# Mutating a minibinder against a D-2-hydroxyacid dehydrogenase

The target is a D-2-hydroxyacid dehydrogenase from Actinomycetes.

Target sequence: MSTSPRLDRLAGRADITRVEAAELAGALPGADVLLVWDFTSDAVRRCWPGPGPRPGWVHTASAGVDRLLFPELVESDTVVTNARGVFDGPIAEYVAGLVLAVAKDLPGTWRRQREHRWEHRETRRVAGTRAVVVGSGPIGRRIARVLGALEVHAEVVGRRGREDDPEVGRIHAADTLPDLLPGADWVICAAPLTDATRGMFDAAAFARMRPGSCFVNIGRGGHVVEEDLIAALRSGRPAAAALDVFAKEPLPPDSPLWDAPGLLVSPHMSGDTLGWHEDLADRFQDAFELWVAGGTPPNTVDKRLGYPSGS

Starting binder: SALTIAERIARNGGRVRIVAFEPTEENAPVVEAMFIVERRRDSGDFDALVAELMEGLTPEQRERFLELLRE

Folding the sequences together gives this model.
């Protein structure tokens, strides 16, 4: 199956040029719209034309936009949109799977199977446990809802507090996060990467987590000070972690994270489900239809905040 | 300053120019193969390992793998 975007709905309405990183710099000055399908690449920053001719609209096929928020683009009048709504469900399912895998010790059971060991053990219920979900965007809200269906008491943390959110009720302010950590069995990072959230999970944050807790990061590698997590896992606080994102991706083969005790590593796959390329392409094509009709594309990013702020 | 939507459409005869920036196809298997072979560069079975990894690659990937090995 090709991973290229299927843009058949635009046939006859747009001139589509498909490029890889090597051709990007030459193609950008003539572009009205840039579709960033290779959203894990830094090539857009390296190839951005600066003050000359440039796209009026950049759409990234990702939820996170941090790679696009370099000074030249931020200061331009280029509109940035993201793939809001594609990743909420898939990522929430992935996080629920990780929570259940840890509570039920599925890695330990699979290891015993490979060793041909019949060893009875008891595992934990997730019902009645407490989760702190850091990030009040669509992904974090969906995680809280899905965990709630498992009878987990999920609390959501956002930049600003709210008492009456129609979806999740109370959203805690970010500056209260240290007070929430001691009570959490599950701490889940789904925040955008901003100057305020970079490195927010450091030694001090881990020291506040309860012994036997589990840390999950499906946000960005930059949220975590990785050496501090390794040390924390060795101390048992948290006792387990699951990282889907890393400071350097792909994770280097010599990284100590591969061998960190109680750590599950996955290769930035939490949102990647069968059919997702079709979903991403459909969302872009829908946004294009609104844009050419004279509308603003949906999910417009506030380039100074680093995430959509009202679309 | 940026052109309006109407101005862009008018400029291109009613067509918008879209650049779709896509990943380079097929590089992940080559990168994985290079990681494996670099750990075993000094092993007595290095040539056999390279041959085994080559079988899992397309002709274009094999060319790139061999190119990287020469470096």
């Amino acid at each position: 199956m090709s991973t290229s975007p299927r843009l058949d709905r635009l046939a006859g309405r747009a001139d589509i040029t498909r490029v890889e990183a090597a051709e990007l710099a030459g193609a950008l000055p003539g572009a009205d719209v840039l579709l960033v399908w290779d959203f894990t690449s830094d090539a857009v920053r390296r190839c951005w034309p600066g003050p000359g001719p440039r796209p009026g609209w950049v759409h990234t096929a990702s939820a996170g936009v941090d790679r696009l928020l370099f000074p030249e683009l931020v200061e331009s009048d280029t509109v940035v949109t993201n793939a809001r709504g594609v990743f909420d469900g898939p990522i929430a399912e992935y996080v629920a799977g990780l929570v259940l895998a840890v509570a039920k010790d599925l890695p330990g059971t699979w290891r015993r199977q490979r060793e041909h060991r019949w060893e009875h053990r008891e595992t934990r219920r997730v019902a009645g446990t407490r989760a702190v979900v850091v990030g009040s965007g669509p992904i974090g809200r969906r995680i809280a809802r899905v965990l709630g269906a498992l009878e987990v008491h999920a609390e959501v943390v956002g930049r600003r507090g709210r008492e009456d959110d129609p979806e999740v009720g109370r959203i805690h302010a970010a500056d209260t996060l240290p007070d929430l950590l001691p009570g959490a069995d599950w701490v889940i990072c789904a925040a955008p990467l901003t100057d305020a959230t970079r490195g927010m999970f450091d030694a001090a944050a881990f020291a506040r987590m309860r012994p036997g807790s589990c840390f999950v990061n499906i946000g960005r590698g930059g949220h975590v000070v990785e050496e501090d997590l390794i040390a924390a896992l060795r101390s048992g606080r948290p006792a387990a972690a699951a990282l889907d994102v890393f400071a350097k991706e792909p994770l280097p083969p010599d990284s100590p994270l591969w061998d960190a005790p109680g750590l599950l590593v996955s290769p930035h796959m939490s949102g990647d489900t069968l059919g997702w390329h079709e979903d991403l392409a459909d969302r872009f094509q829908d946004a294009f239809e609104l844009w050419v009709a004279g509308g603003t594309p949906p999910n417009t990013v506030d380039k100074r905040l680093g995430y959509p702020s009202g679309s | 300053s940026a052109l309006t939507i109407a101005e862009r459409i008018a400029r291109n005869g009613g067509r918008v120019r879209i650049v779709a920036f896509e990943p380079t196809e097929e590089n992940a298997p080559v990168v994985e193969a290079m990681f494996i072979v670099e750990r075993r560069r000094d092993s007595g079975d290095f040539d056999a390992l390279v041959a085994e990894l080559m079988e899992g690659l397309t002709p274009e990937q094999r060319e790139r793998f061999l190119e990287l090995l020469r470096e």

All structures and binding effects here are computational predictions; nothing was measured.

## 1. I18Y and A20F

The I18Y/A20F mutant underperforms the reference, our starting binder, in silico. Both positions lie on the binder's first strand, which pairs with target strands through backbone hydrogen bonds. Ile18 rests against the target's Ala14, Ile16, Phe284 and Phe288, and Ala20 against its Arg18 and Leu35. The mutant cannot be placed reliably, perhaps because the rings crowd this close fit.

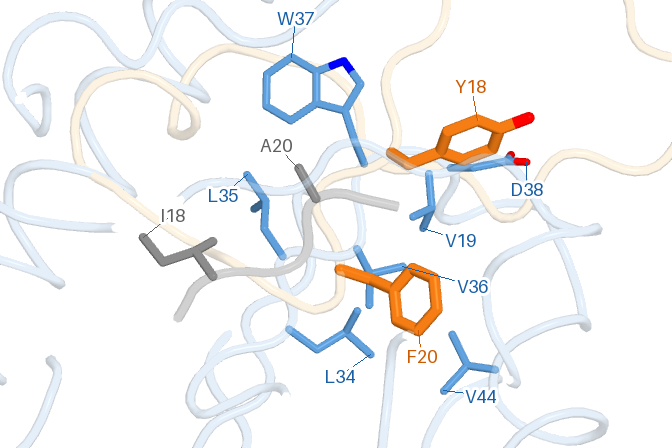
I18Y and A20F overlaid on the reference pose near target Leu35 and Trp37, with old side chains gray, new ones orange and target residues blue. Dashes in these pictures mark polar contacts in a single prediction; the discussion ignores those that don't recur across predictions.

## 2. I18F

On its own, I18F also underperforms in silico, leaving the binding mode uncertain. Phenylalanine is hydrophobic like isoleucine, so the likely problem is shape: its ring may not fit beside the target's Phe284.

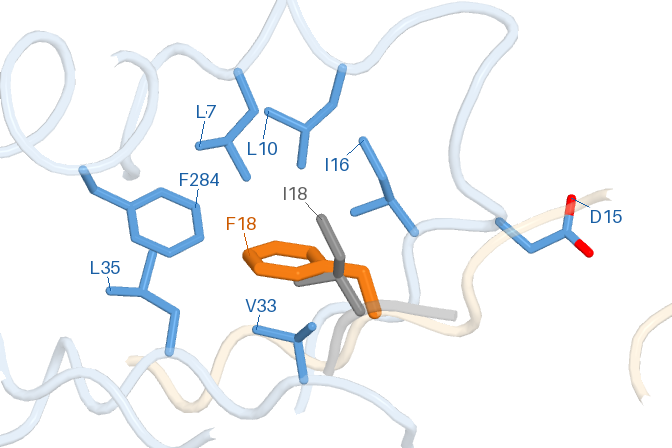
I18F with target Ile16, Leu35 and Phe284.

## 3. I5L, T24V and F35Y

Together, I5L, T24V and F35Y roughly match the reference in silico and are not kept. In the binder's first helix, Leu5 retains contact with target Trp291 but loses Gly294. Loop residue Val24 sits more firmly against target Glu20 than threonine does. Neither ring at binder position 35 consistently reaches the target.

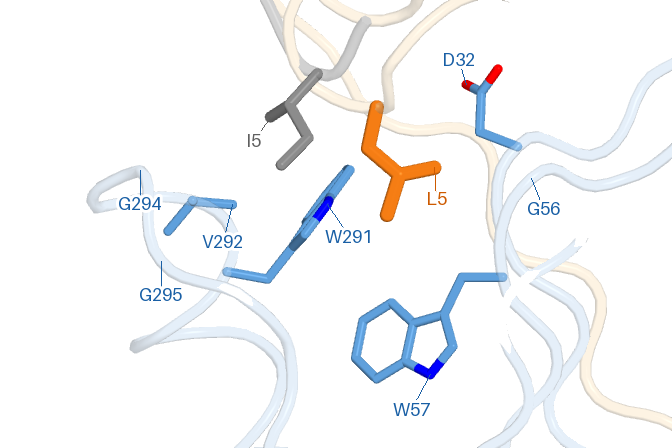
I5L with target Trp291, Val292 and Gly294.

## 4. R15S

R15S makes no appreciable difference in silico, and the reference stands. The binder's loop residue Arg15 forms a salt bridge with target Asp15 and a hydrogen bond to the Gly12 backbone. Serine only grazes this region, so those bonds appear dispensable.

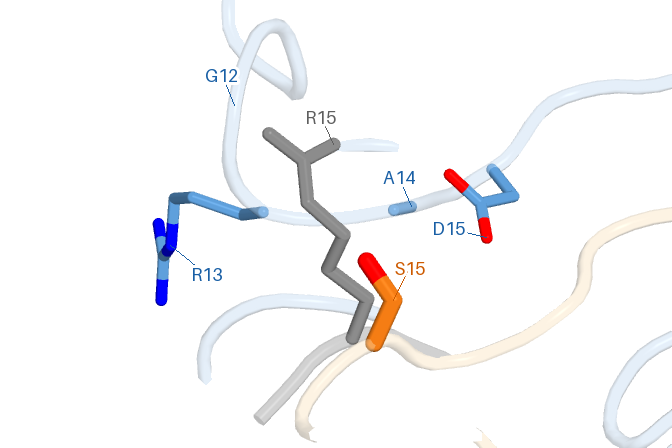
R15S with target Gly12 through Asp15.

## 5. R17Q, I18L and E22K

Combining R17Q, I18L and E22K gives a mutant that underperforms in silico and has no dependable placement. Binder Arg17 bonds through its backbone to target Asp32 and Val33, while Glu22 forms a salt bridge with target Arg18 and a hydrogen bond to Ser4. Lysine could turn that attraction into repulsion, and leucine favors strands less than isoleucine, but the effects cannot be separated.

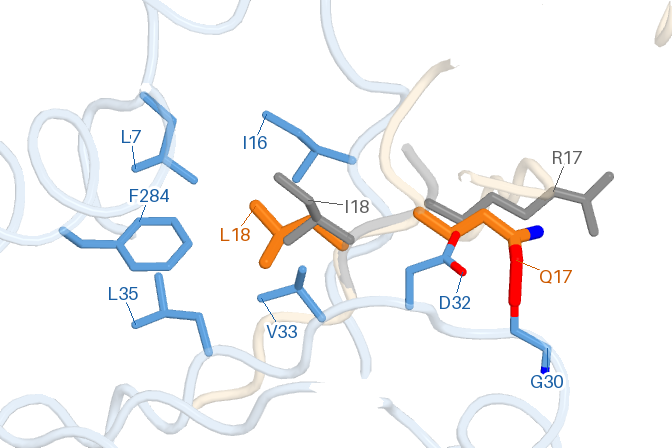
I18L and R17Q with target Asp32, Val33 and Phe284.

## 6. R17K, A20I and E22K

The R17K/A20I/E22K mutant underperforms in silico, again with an unresolved binding mode. Lys17 preserves the charge, and Ile20 adds bulk beside target Leu35. Suspicion falls on the charge reversal near target Arg18, shared with the previous mutant, though it is not isolated.

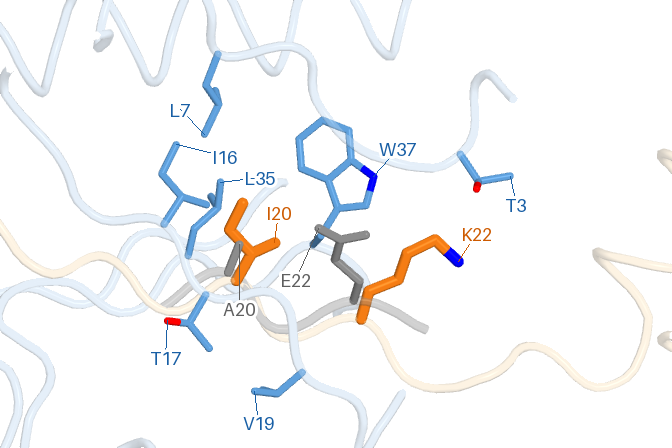
E22K and A20I with target Thr17, Val19, Leu35 and Trp37.

## 7. I5M, R17K and F21H

With I5M, R17K and F21H, the binder underperforms in silico and its position becomes unclear. Its strand residue Phe21 normally nestles among target Ala21, Leu24, Ala43 and Val44. Polar histidine may suit that largely nonpolar pocket poorly, although either companion mutation could contribute.

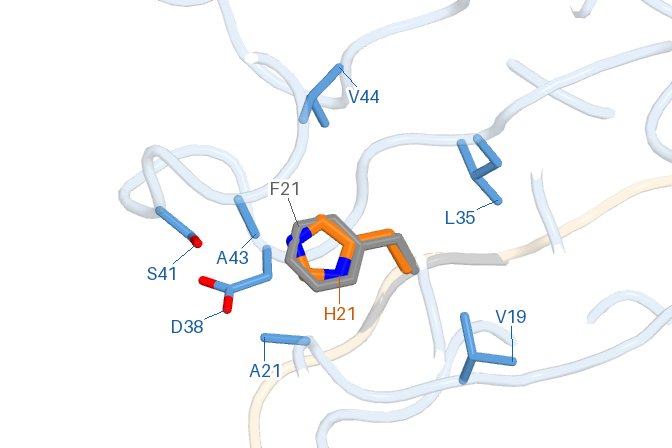
F21H with target Ala21, Asp38, Ala43 and Val44.

## 8. D42E

D42E outperforms the reference by a wide margin in silico and replaces it. Asp42, in a binder loop, makes no lasting target contact, whereas the longer glutamate just reaches target Arg220. Binder Val31 also gains contact with target Thr40, Phe21 with Val36, and Ala2 with Asp77, while Pro23 loses Trp37. Charge attraction may help seat the binder, but so light a touch does not fully explain the gain.

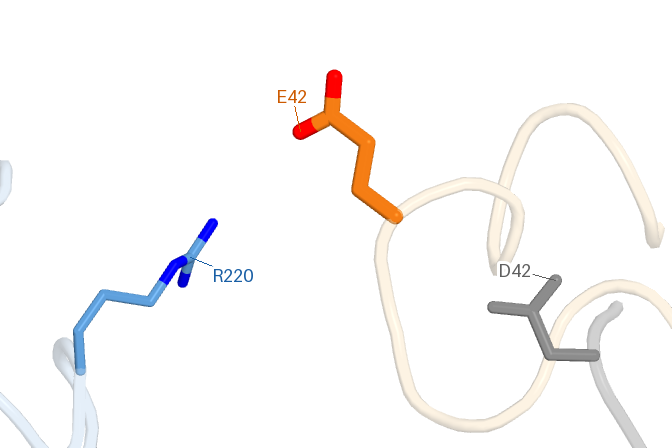
D42E near target Arg220, with the old binder overlaid on the new pose.

## 9. I5L, F21W and R64Q

The combination I5L, F21W and R64Q underperforms severely in silico. No trustworthy complex emerges. Tryptophan may overfill the pocket around binder position 21, and the fourth helix gives up Arg64, which hydrogen-bonds to the target's Thr40 backbone. I5L, tolerated in mutant 3, seems the least likely cause.

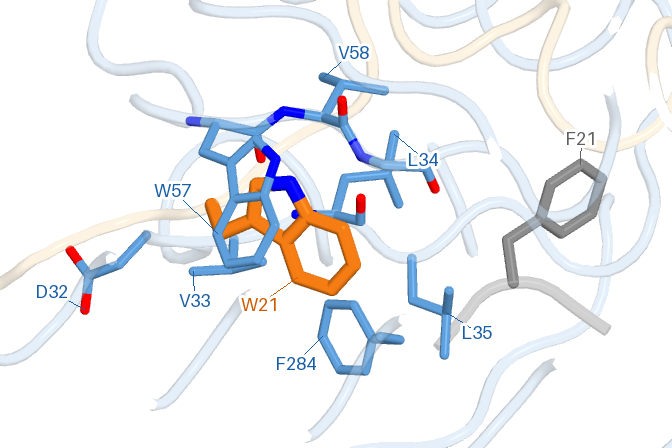
F21W overlaid on the reference pose, with target Leu34, Leu35 and Trp57.

## 10. R15K

In silico, R15K is level with the reference and is not adopted. Lysine keeps the salt bridge to target Asp15 but drops a hydrogen bond to the Ala14 backbone. As with serine, this binder position seems forgiving.

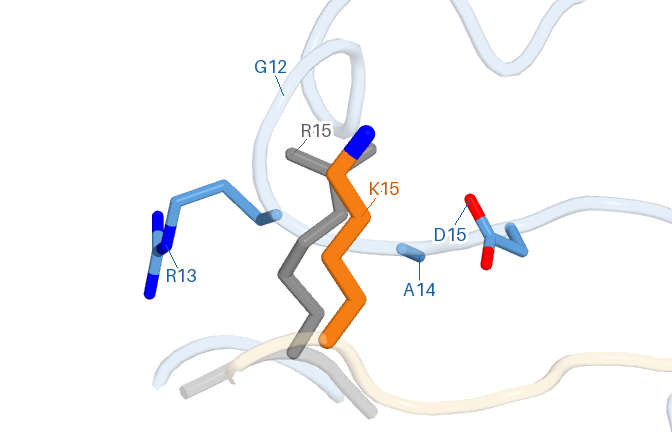
R15K with target Arg13, Ala14 and Asp15.

## 11. V16I and A20I

Pairing V16I with A20I leaves performance in silico about unchanged, so the reference stays. Binder Ile16 keeps valine's contacts with target Asp32, Phe288 and Trp291 and adds backbone pairing with Arg13. Ile20 newly reaches target Pro5, Leu7 and Ile16, while binder Ile18 and Glu22 lose their contacts with target Ile16 and Pro5, respectively. These exchanges may cancel out.

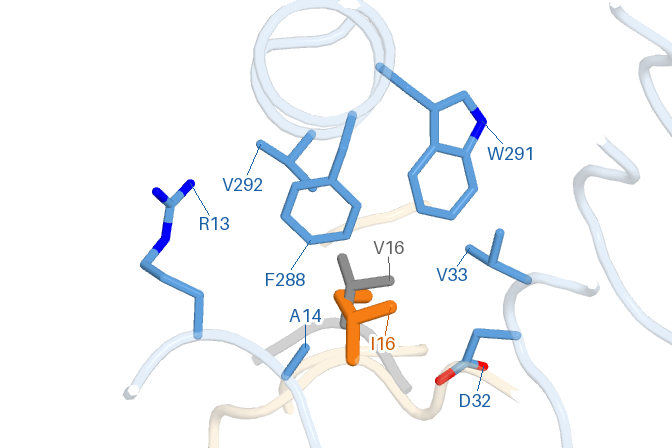
V16I with target Asp32, Phe288 and Trp291.

## 12. A20V and N27T

Carrying A20V and N27T, this mutant outperforms in silico and becomes the reference. Val20 keeps alanine's contacts and adds target Pro5. In the second helix, Thr27 only brushes target Asp38, and Val31 now meets that residue too. Valine's compact, strand-favoring side chain may help, but Ile20 adds contacts without a gain, and N27T could share the credit.

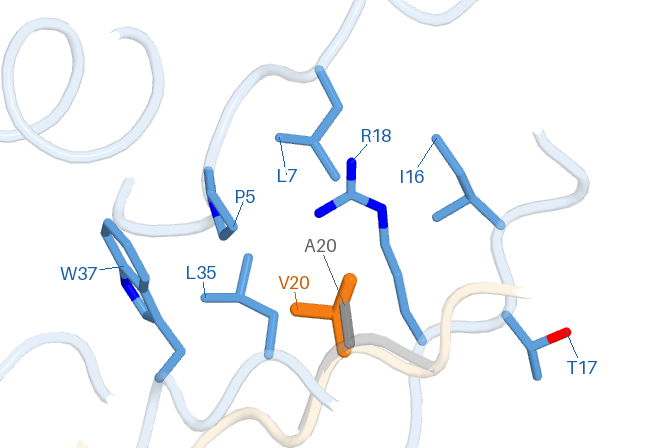
A20V with target Pro5, Arg18 and Leu35.

## 13. A2E, I18V and F35M

The A2E/I18V/F35M mutant outperforms in silico, and all three mutations carry forward. Binder Val18 keeps its backbone pairing and target Phe284 but loses Ala14 and Phe288. Position 35, in the second helix, now engages the target: methionine retains phenylalanine's contacts with Trp37, Phe39, Trp276 and Leu280, losing Ala61. Binder Glu2 brings a negative charge near target Asp77.

These changes do not readily explain the gain. Slimmer side chains may let the binder settle, as its Pro23 regains target Trp37 and its Val31 reaches Phe39.

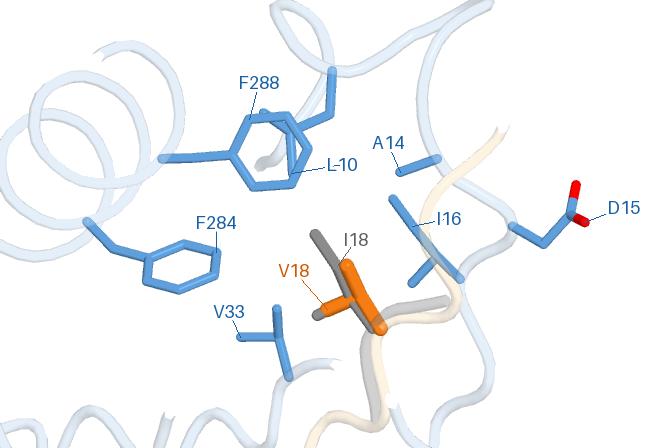
I18V with target Ala14, Phe284 and Phe288.

## 14. V18I and F21L

V18I with F21L performs on a par with the reference in silico and is not retained. Binder Ile18 recovers target Ala14 and Phe288. Leu21 holds its backbone bonds and target Ala21, Leu24 and Val36, but no longer reaches Ala43 or Val44. An aromatic ring thus seems optional here, although gains elsewhere could mask a cost.

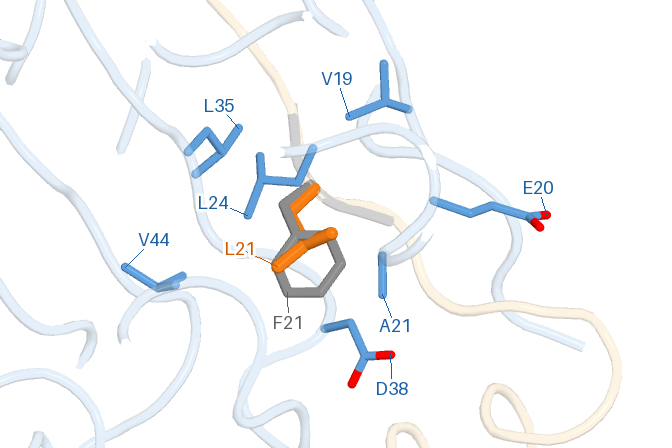
F21L with target Ala21, Leu24 and Val44.

## What this target wants from a binder

Mutant 13 is the best design overall and far outperforms the start in silico. It carries A2E, I18V, A20V, N27T, F35M and D42E.

Final binder: SELTIAERIARNGGRVRVVVFEPTEETAPVVEAMMIVERRRESGDFDALVAELMEGLTPEQRERFLELLRE

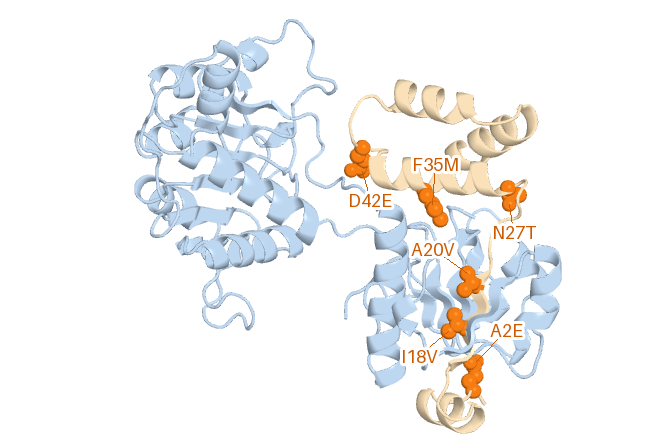
The final complex, with the target pale blue, the binder pale orange and side chains differing from the start as orange spheres.

The predictions favor a binder strand, residues 16 to 21, that pairs with the target backbone on both sides. Valine or isoleucine suits positions 16 and 18, valine is the best-supported choice at 20, and phenylalanine or leucine suits 21.

Around that strand, they favor a hydrophobic residue at 5 against target Trp291 and another at 35 among Trp37, Phe39, Trp276 and Leu280. Glutamates at 22 and 42 complement target Arg18 and Arg220, with both salt bridges present in the final model. D42E is the only mutation shown to improve the prediction by itself, while position 15 tolerates serine or lysine.

The clearest thing to avoid is an aromatic ring at 18. Phenylalanine at 20, histidine or tryptophan at 21, lysine at 22 and replacements for Arg17 or Arg64 also accompany poorer predictions, but only in combinations, so their individual costs remain uncertain.